The starting design is a 72-residue helical minibinder set against ApaG, a Co2+/Mg2+ efflux protein from a Marinimicrobia bacterium. All structures and binding effects here come from computation, with a model scoring each interface, and none is measured.

Target sequence: MNKLDKINISCKSSYLEQRSDKSKHLYFFVYNIQILNESVKAYQLLSRYWEITDSNQNKQIIKGDGVVGEQPIIEPKQKFSYNSFCPLKTQFGTMKGYYIFRENSSGDEYKVKIPEFVLTVPNSIN

Starting design: MTEEEREIERFERLMRAYLTAKDEAAYRRAARRIRRLFNRTTNERVQAMFYDFFRSLLESSKDERYLFDLFF

Here is the predicted structure of the unmutated complex.
């Protein structure tokens, strides 16, 4: 799989206390993904792959077309950002994965790794 | 009618489309539109409606993977 060093991905997460229910073991987290295309070529985000691991070592694999109902084309030097959510059955977990991008000029596809990030209930709430 | 009221009506229509979908394509199309509206909205009431809707689906569903695929 080709490596694409000019696509930069950053991730931030936070706990959504108002929608969580500790008595039902349901912990909602929101996360923000920012994707910066530092290249001179346009790329279209085609699909996502996620591995979600909770603190009981249960793993979920999520595959799907696009993100948040879109397959955005990210032009040279442009940024695409989106928010999404992740329910866990535990107060701590991790997310990692990759996107598949298509270079629009050539039709070539690239796998771009998403840096692993943490989902955690803050200690002050616990 | 305000823009906030328009968004609420749009979300309600999409929820009905999801709940009454008769095939997988209609089902996925409604879910995709819900996700797009949720991602773009700054309307706190629409955001609350989405979380309540998704929570309700989780509580009634035996197949959480489908819900994650549709809305995650």
């Amino acid at each position: 799989m080709n490596k694409l060093d000019k696509i930069n991905i950053s991730c931030k997460s936070s706990y959504l206390e108002q929608r969580s229910d500790k008595s039902k073991h349901l912990y909602f987290f929101v996360y923000n993904i920012q994707i910066l295309n530092e290249s001179v070529k346009a790329y279209q985000l085609l699909s996502r792959y996620w591995e979600i691991t909770d603190s009981n070592q249960n793993k979920q694999i999520i595959k799907g077309d696009g993100v948040v109902g879109e397959q955005p084309i990210i032009e040279p030097k442009q940024k695409f950002s989106y928010n999404s959510f992740c329910p866990l059955k535990t107060q701590f977990g991790t997310m990692k994965g990759y996107y598949i991008f298509r270079e629009n000029s050539s039709g070539d596809e690239y796998k771009v790794k998403i840096p692993e990030f943490v989902l955690t209930v803050p200690n002050s709430i616990n | 009618m305000t823009e906030e009221e328009r968004e609420i009506e749009r979300f309600e229509r999409l929820m009905r489309a999801y709940l009454t979908a008769k095939d997988e394509a209609a089902y996925r199309r409604a879910a995709r539109r819900i996700r797009r509206l949720f991602n773009r909205t700054t309307n706190e009431r629409v955001q609350a409606m989405f979380y309540d809707f998704f929570r309700s689906l989780l509580e009634s569903s035996k197949d959480e993977r489908y819900l994650f695929d549709l809305f995650f």

The binder's second helix lies along the target loop formed by Val68, Gly69 and Glu70. Its third helix sets Phe50, Tyr51, Phe54 and Leu58 against a largely hydrophobic patch around target Phe28, Phe85 and Pro87, with salt bridges at the rim. The fourth helix and the tail reach target Ile52, Ile62 and Phe85.

## Candidate 1: Arg35His

Arg35, in the binder's second helix, packs against target Val68. Replacing it with histidine leaves predicted affinity about the same. His35 keeps that contact and hydrogen-bonds to target Ser84, while binder Arg32 loses target Gly69. These changes may offset each other, and the parent sequence stays.

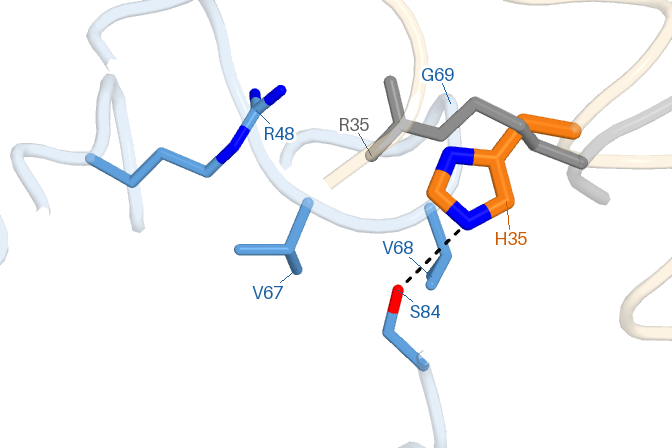
Arg35His near target Val68 and Ser84, with the old side chain gray, the new one orange and target residues blue. Throughout, dashed lines are the polar contacts of just the one model drawn; only those that persist from model to model count as bonds in the text.

## Candidate 2: Arg32Gln

One turn earlier, binder Arg32 rests on target Gly69. Glutamine here is expected neither to help nor to hurt, so it is not kept. It touches the same glycine, suggesting that this contact needs no positive charge.

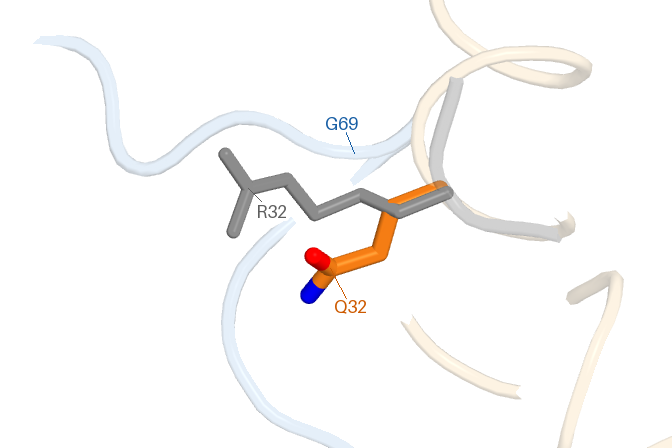
Arg32Gln beside target Gly69.

## Candidate 3: Ala48Phe + Phe68Lys + Asp69Ser

In the binder's third helix, Ala48 grazes target Arg19. In the fourth, Phe68 lies against target Gln60, Ile62 and Pro87, and Asp69 brushes target Arg48 and Lys63. The candidate is roughly level with the parent sequence by the score. Its pose is too uncertain to read contacts from, and it is set aside.

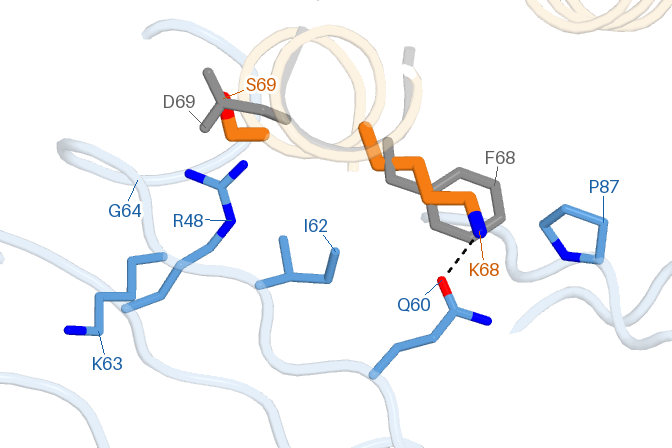
Phe68Lys + Asp69Ser near target Arg48, Gln60, Ile62, Lys63 and Pro87.

## Candidate 4: Arg32Asn + Arg35Tyr + Phe38Met

These second-helix residues touch target Gly69, Val68 and, faintly, Phe85, respectively. Predicted affinity hardly moves. Asn32 stays on Gly69, Tyr35 keeps Val68 and adds packing and a hydrogen bond with target Ser84, and Met38 finds no steady partner. Again a new bond to Ser84 comes without a net gain, and the parent sequence is retained.

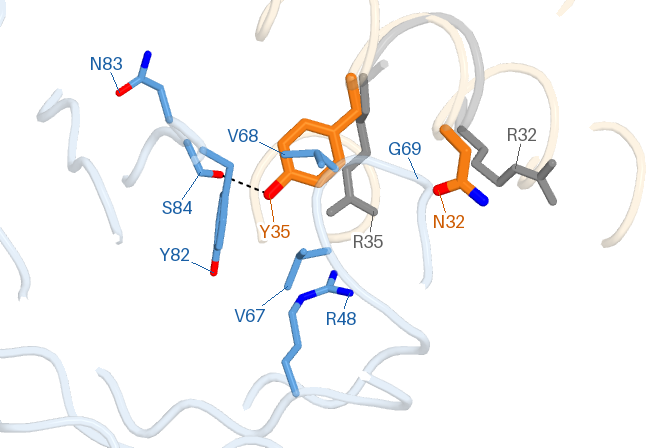
Arg32Asn + Arg35Tyr near target Val68, Gly69 and Ser84.

## Candidate 5: Phe72Tyr

The binder's last residue, Phe72, sits against target Ile52, Ile62, Phe85 and Cys86. Adding a hydroxyl to its ring is expected to enhance affinity, and this candidate becomes the parent sequence.

Tyr72 packs on target Ile52, Ile62, Cys86 and Pro87 and hydrogen-bonds to Gln60. Its backbone now bonds to target Tyr31, Arg48, Trp50 and Ser84 and to the backbone of Phe85. The backbone of binder Phe68 also engages target Arg48. The gain plausibly comes from seating the chain end where its polar main-chain atoms find partners.

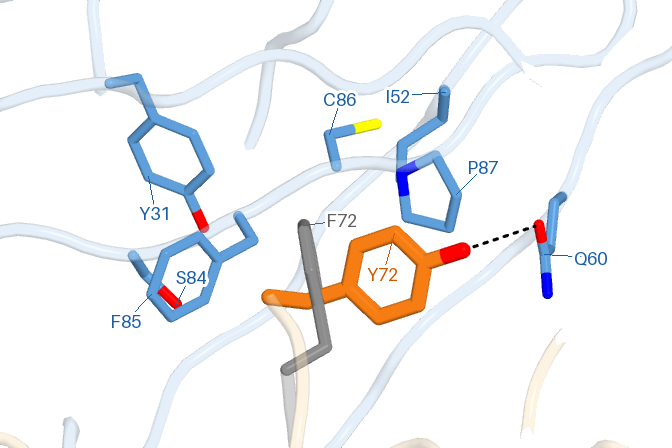
Phe72Tyr among target Tyr31, Ile52, Gln60, Phe85, Cys86 and Pro87.

## Candidate 6: Tyr51Lys

Tyr51, in the binder's third helix, packs on target Leu16 and Arg19. With lysine in its place, predicted affinity falls, and the substitution is dropped. No reliable pose emerges, so the reason is conjecture: lysine gives up a broad ring surface and may bring a positive charge close to Arg19.

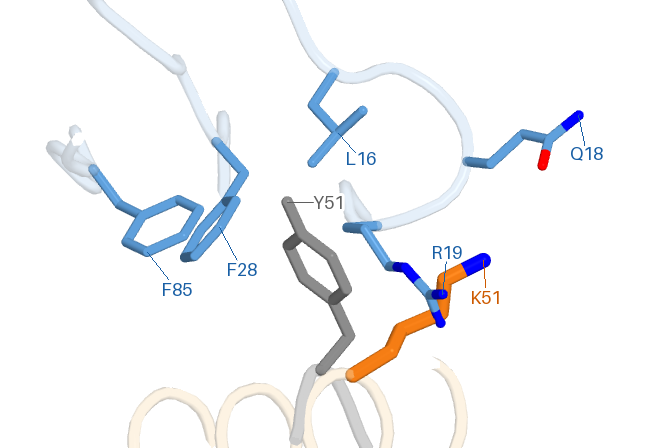
Tyr51Lys, with the variant overlaid on the earlier design's pose, near target Leu16, Arg19, Phe28 and Phe85.

## Candidate 7: Asp52Asn

Binder Asp52 forms a salt bridge with target Arg19 in the starting design but only skims it in the parent sequence. Removing the charge makes no real difference to predicted affinity. Asn52 has no lasting target contact, so the pairing probably contributes little by now. Aspartate stays.

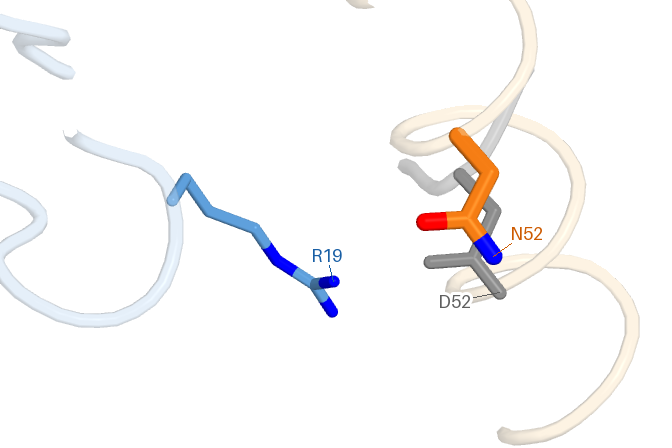
Asp52Asn near target Arg19.

## Candidate 8: Asn39Met

Asn39, in the binder's second helix, lies against target Val68. Methionine at this position is expected to hurt and is not adopted. Met39 packs on the same valine, so the contacts do not explain the loss. A hydrophobic neighbour does not guarantee that a more hydrophobic side chain will do better.

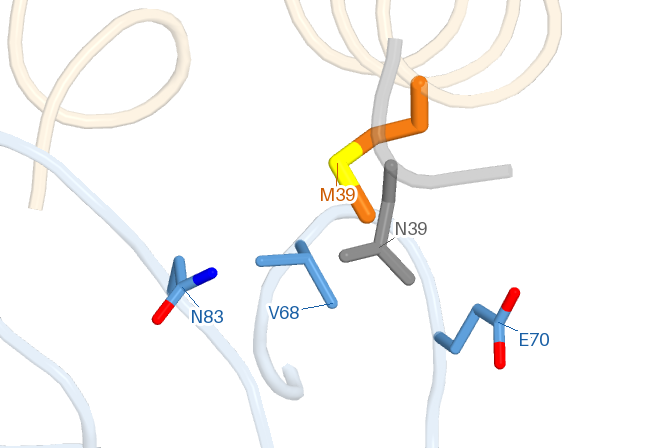
Asn39Met near target Val68, Glu70 and Asn83.

## Candidate 9: Arg36Phe

Binder Arg36 donates a hydrogen bond to the backbone of target Gly69. Predicted affinity is essentially unchanged with phenylalanine. The ring cannot make that bond but packs on target Glu70, apparently an even trade. The parent sequence keeps arginine.

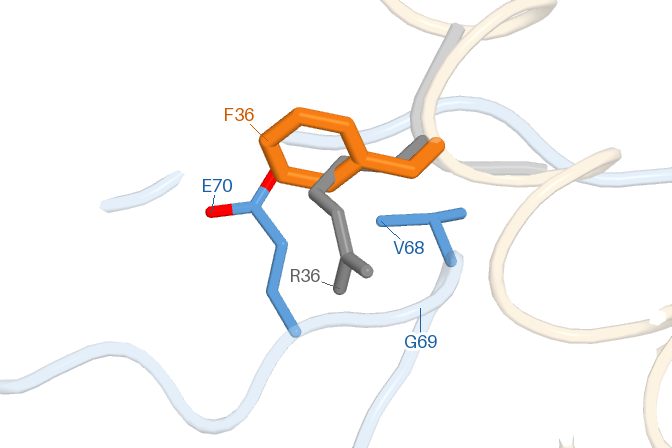
Arg36Phe beside target Val68, Gly69 and Glu70.

## Candidate 10: Phe71Val

Phe71, in the binder's tail, covers target Phe85 and Pro87. The valine candidate is superior by the score and takes over as the parent sequence.

Val71 retains only Phe85, and the interface shifts around it. Binder Arg28 bonds to the backbone of target Lys63, Arg36 packs on target Gly69, and Leu58 reaches target Leu26. Meanwhile, binder Phe54 leaves target Phe85, and Arg55 loses its salt bridge to target Asp21. A smaller side chain may let the whole binder settle more comfortably.

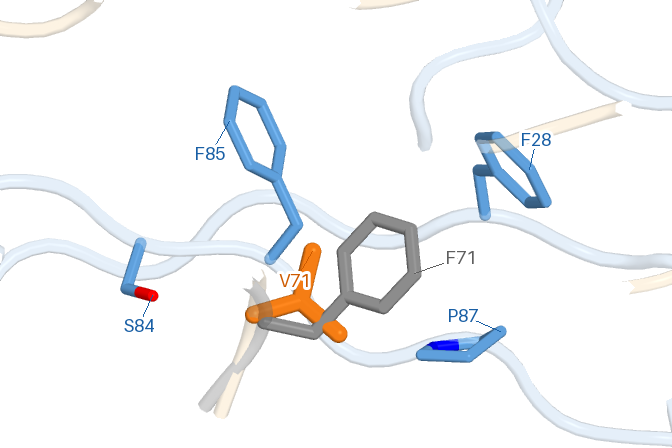
Phe71Val near target Phe28, Phe85 and Pro87.

## Candidate 11: Arg65Gln

Arg65, in the binder's fourth helix, has no steady contact with the target. Predicted affinity is lower with glutamine, so arginine remains. Gln65 makes no steady contact either, but neighbouring Glu64 stops packing on target Gln60. The effect is presumably indirect, perhaps through the position of this helix.

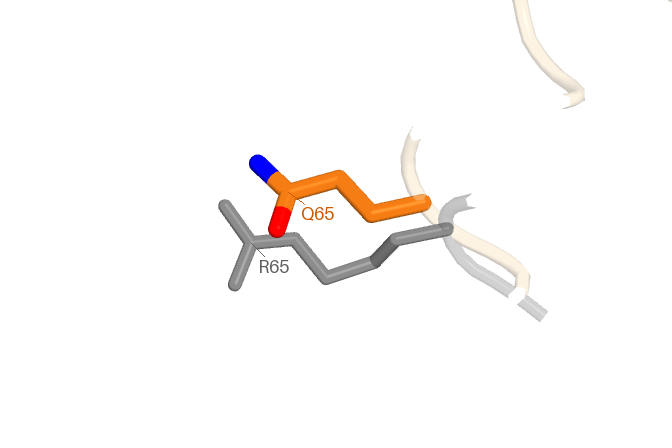
Arg65Gln, with no target residue close enough to be drawn.

## Candidate 12: Asp23Ser + Ala48Asp + Phe68Arg

Binder Asp23, in a loop, and Ala48 have no regular target partners, while Phe68 packs on target Ile62. Together the substitutions are expected to reduce affinity, and none is carried forward.

Ser23 remains out of contact, Asp48 forms a salt bridge with target Arg19, and Arg68 still lies on Ile62. Binder Arg28 trades its bond to target Lys63 for a salt bridge with target Asp65. Other packing is both gained and lost. No single substitution can be blamed, but new salt bridges evidently do not ensure a better prediction.

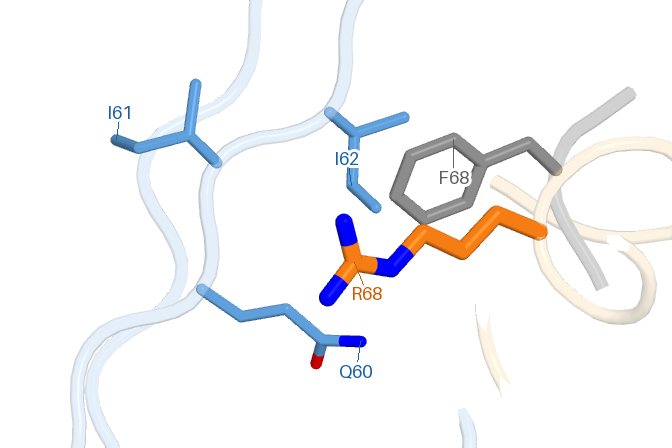
Phe68Arg near target Gln60, Ile61 and Ile62.

## Candidate 13: Glu64Val + Phe68Ala + Tyr72Ala

Binder Glu64 packs on and hydrogen-bonds to target Gln60, and Phe68 touches target Ile62. Tyr72 fills the site lined by target Ile52, Ile62, Cys86 and Pro87 and also bonds to Gln60. With all three side chains shortened, predicted affinity rises, giving a new parent sequence.

Val64 packs on Gln60 and Ile62, and the backbone of Ala68 bonds to target Arg48. Ala72 gives up the ring contacts yet keeps its backbone bonds to target Tyr31, Arg48, Trp50 and Phe85. Elsewhere, binder Phe50 gains target Phe85, Tyr51 gains target Leu16, and Arg35 bonds to target Ser84, though a few other contacts lapse. Less bulk may allow a closer fit, with valine taking over at Ile62, but this candidate alone cannot apportion the credit.

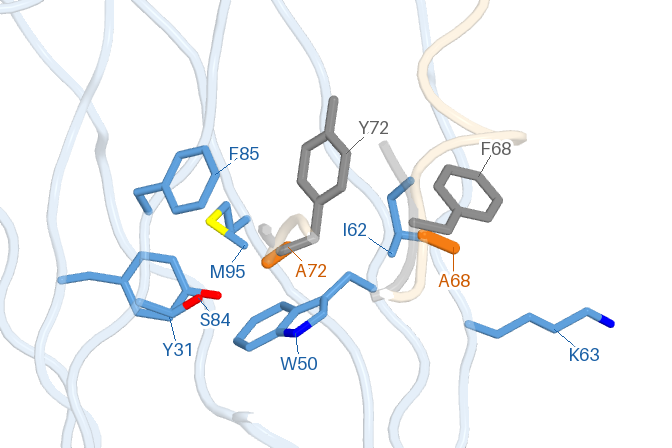
Phe68Ala + Tyr72Ala near target Tyr31, Trp50, Ile62 and Phe85.

## Candidate 14: Ala72Tyr

Binder Ala72 holds target Tyr31, Arg48, Trp50 and Phe85 through its backbone. Restoring tyrosine gives a candidate that is inferior by the score, so alanine stays.

The ring regains target Ile52, Ile62, Cys86 and Pro87, but binder Val64 and Val71 both lose Ile62, and Arg55 leaves target Phe28. Tyrosine beats phenylalanine in the earlier setting and loses to alanine in this one. A reading that fits both is that the backbone anchoring matters most, and that the ring now competes with the valines for Ile62.

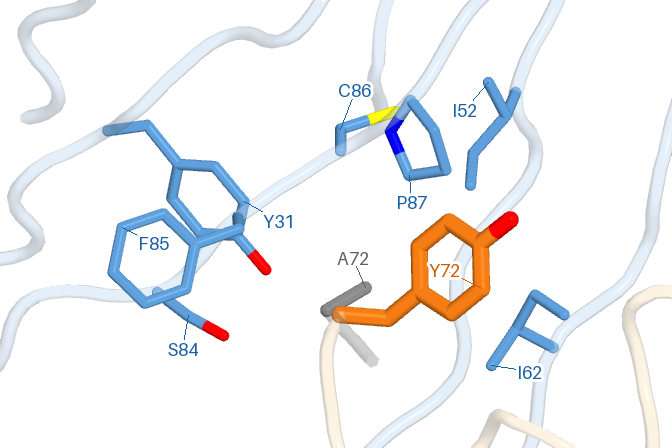
Ala72Tyr among target Tyr31, Ile52, Ile62, Phe85, Cys86 and Pro87.

## Candidate 15: Leu58Ile

Leu58, in the binder's third helix, makes only glancing contact with target Leu26. Predicted affinity falls sharply with isoleucine, and leucine is retained.

Ile58 packs on target Pro87 and binder Ala72 picks up target Trp50, while Arg55 loses target Phe28 and Val64 loses target Ile62. Isoleucine branches closer to the backbone, which may disturb the helix or its seating. The contacts only partly account for so large a drop.

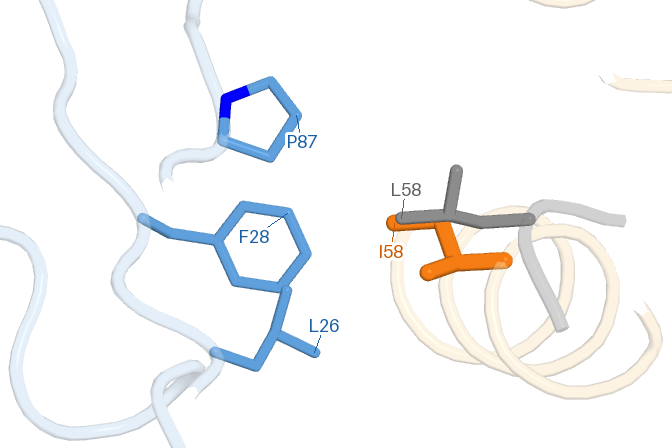
Leu58Ile near target Leu26, Phe28 and Pro87.

## Candidate 16: Asn39Ser + Tyr51Phe + Ala72Tyr

Binder Asn39 touches target Val68, Tyr51 spans target Leu16, Arg19, Phe28 and Phe85, and Ala72 anchors the tail through its backbone. The combination is expected to hurt badly, and the parent sequence stands.

Ser39 scarcely reaches Val68, and Phe51 loses Phe28. Tyr72 recovers its ring packing but lacks the backbone bonds to target Tyr31 and Trp50, and both binder valines again leave target Ile62. Ala72Tyr alone costs less, so the other substitutions probably add to the damage, in unknown shares.

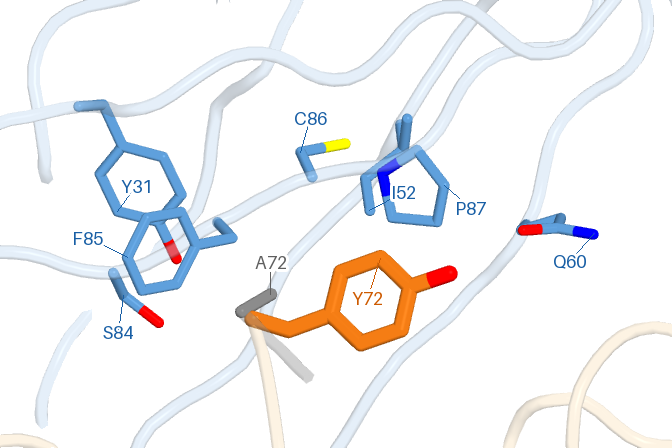
Ala72Tyr near target Tyr31, Ile52, Gln60, Phe85, Cys86 and Pro87.

## What the predictions favor

The best design overall is candidate 13, which differs from the start by Glu64Val + Phe68Ala + Phe71Val + Phe72Ala. Its predicted affinity is far higher, and its interface is modelled with confidence.

Final design: MTEEEREIERFERLMRAYLTAKDEAAYRRAARRIRRLFNRTTNERVQAMFYDFFRSLLESSKDVRYLADLVA

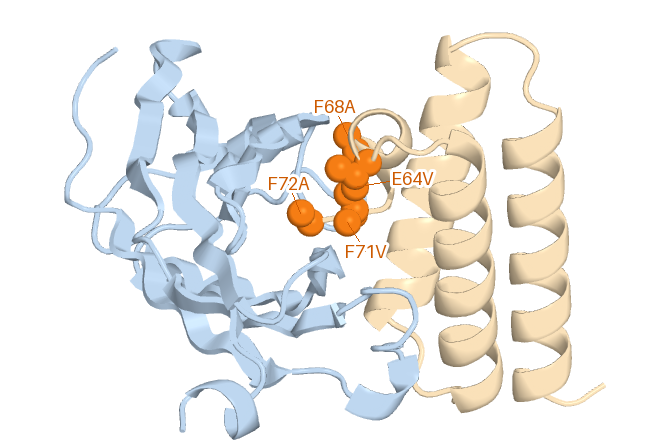
The whole final complex, with the target pale blue, the binder pale orange and side chains that differ from the start as orange spheres.

The predictions favor an aromatic center, with binder Phe38, Phe50, Tyr51 and Phe54 gathered on target Phe85. Position 51 does best as tyrosine, which also reaches target Leu16, Arg19 and Phe28. At the binder's C-terminal end they favor small side chains: valines at 64 and 71 share target Ile62, and alanines at 68 and 72 accompany backbone bonds to target Arg48. The last residue also bonds to target Tyr31, Trp50 and Phe85.

Along the target's Val68 to Glu70 loop, binder positions 32, 35 and 36 tolerate varied side chains, while 39 is best left as asparagine. Binder Leu58 and Arg65 are worth keeping despite little direct contact. The predictions argue against lysine at 51, methionine at 39, isoleucine at 58, glutamine at 65, and tyrosine at 72 once the nearby side chains are trimmed.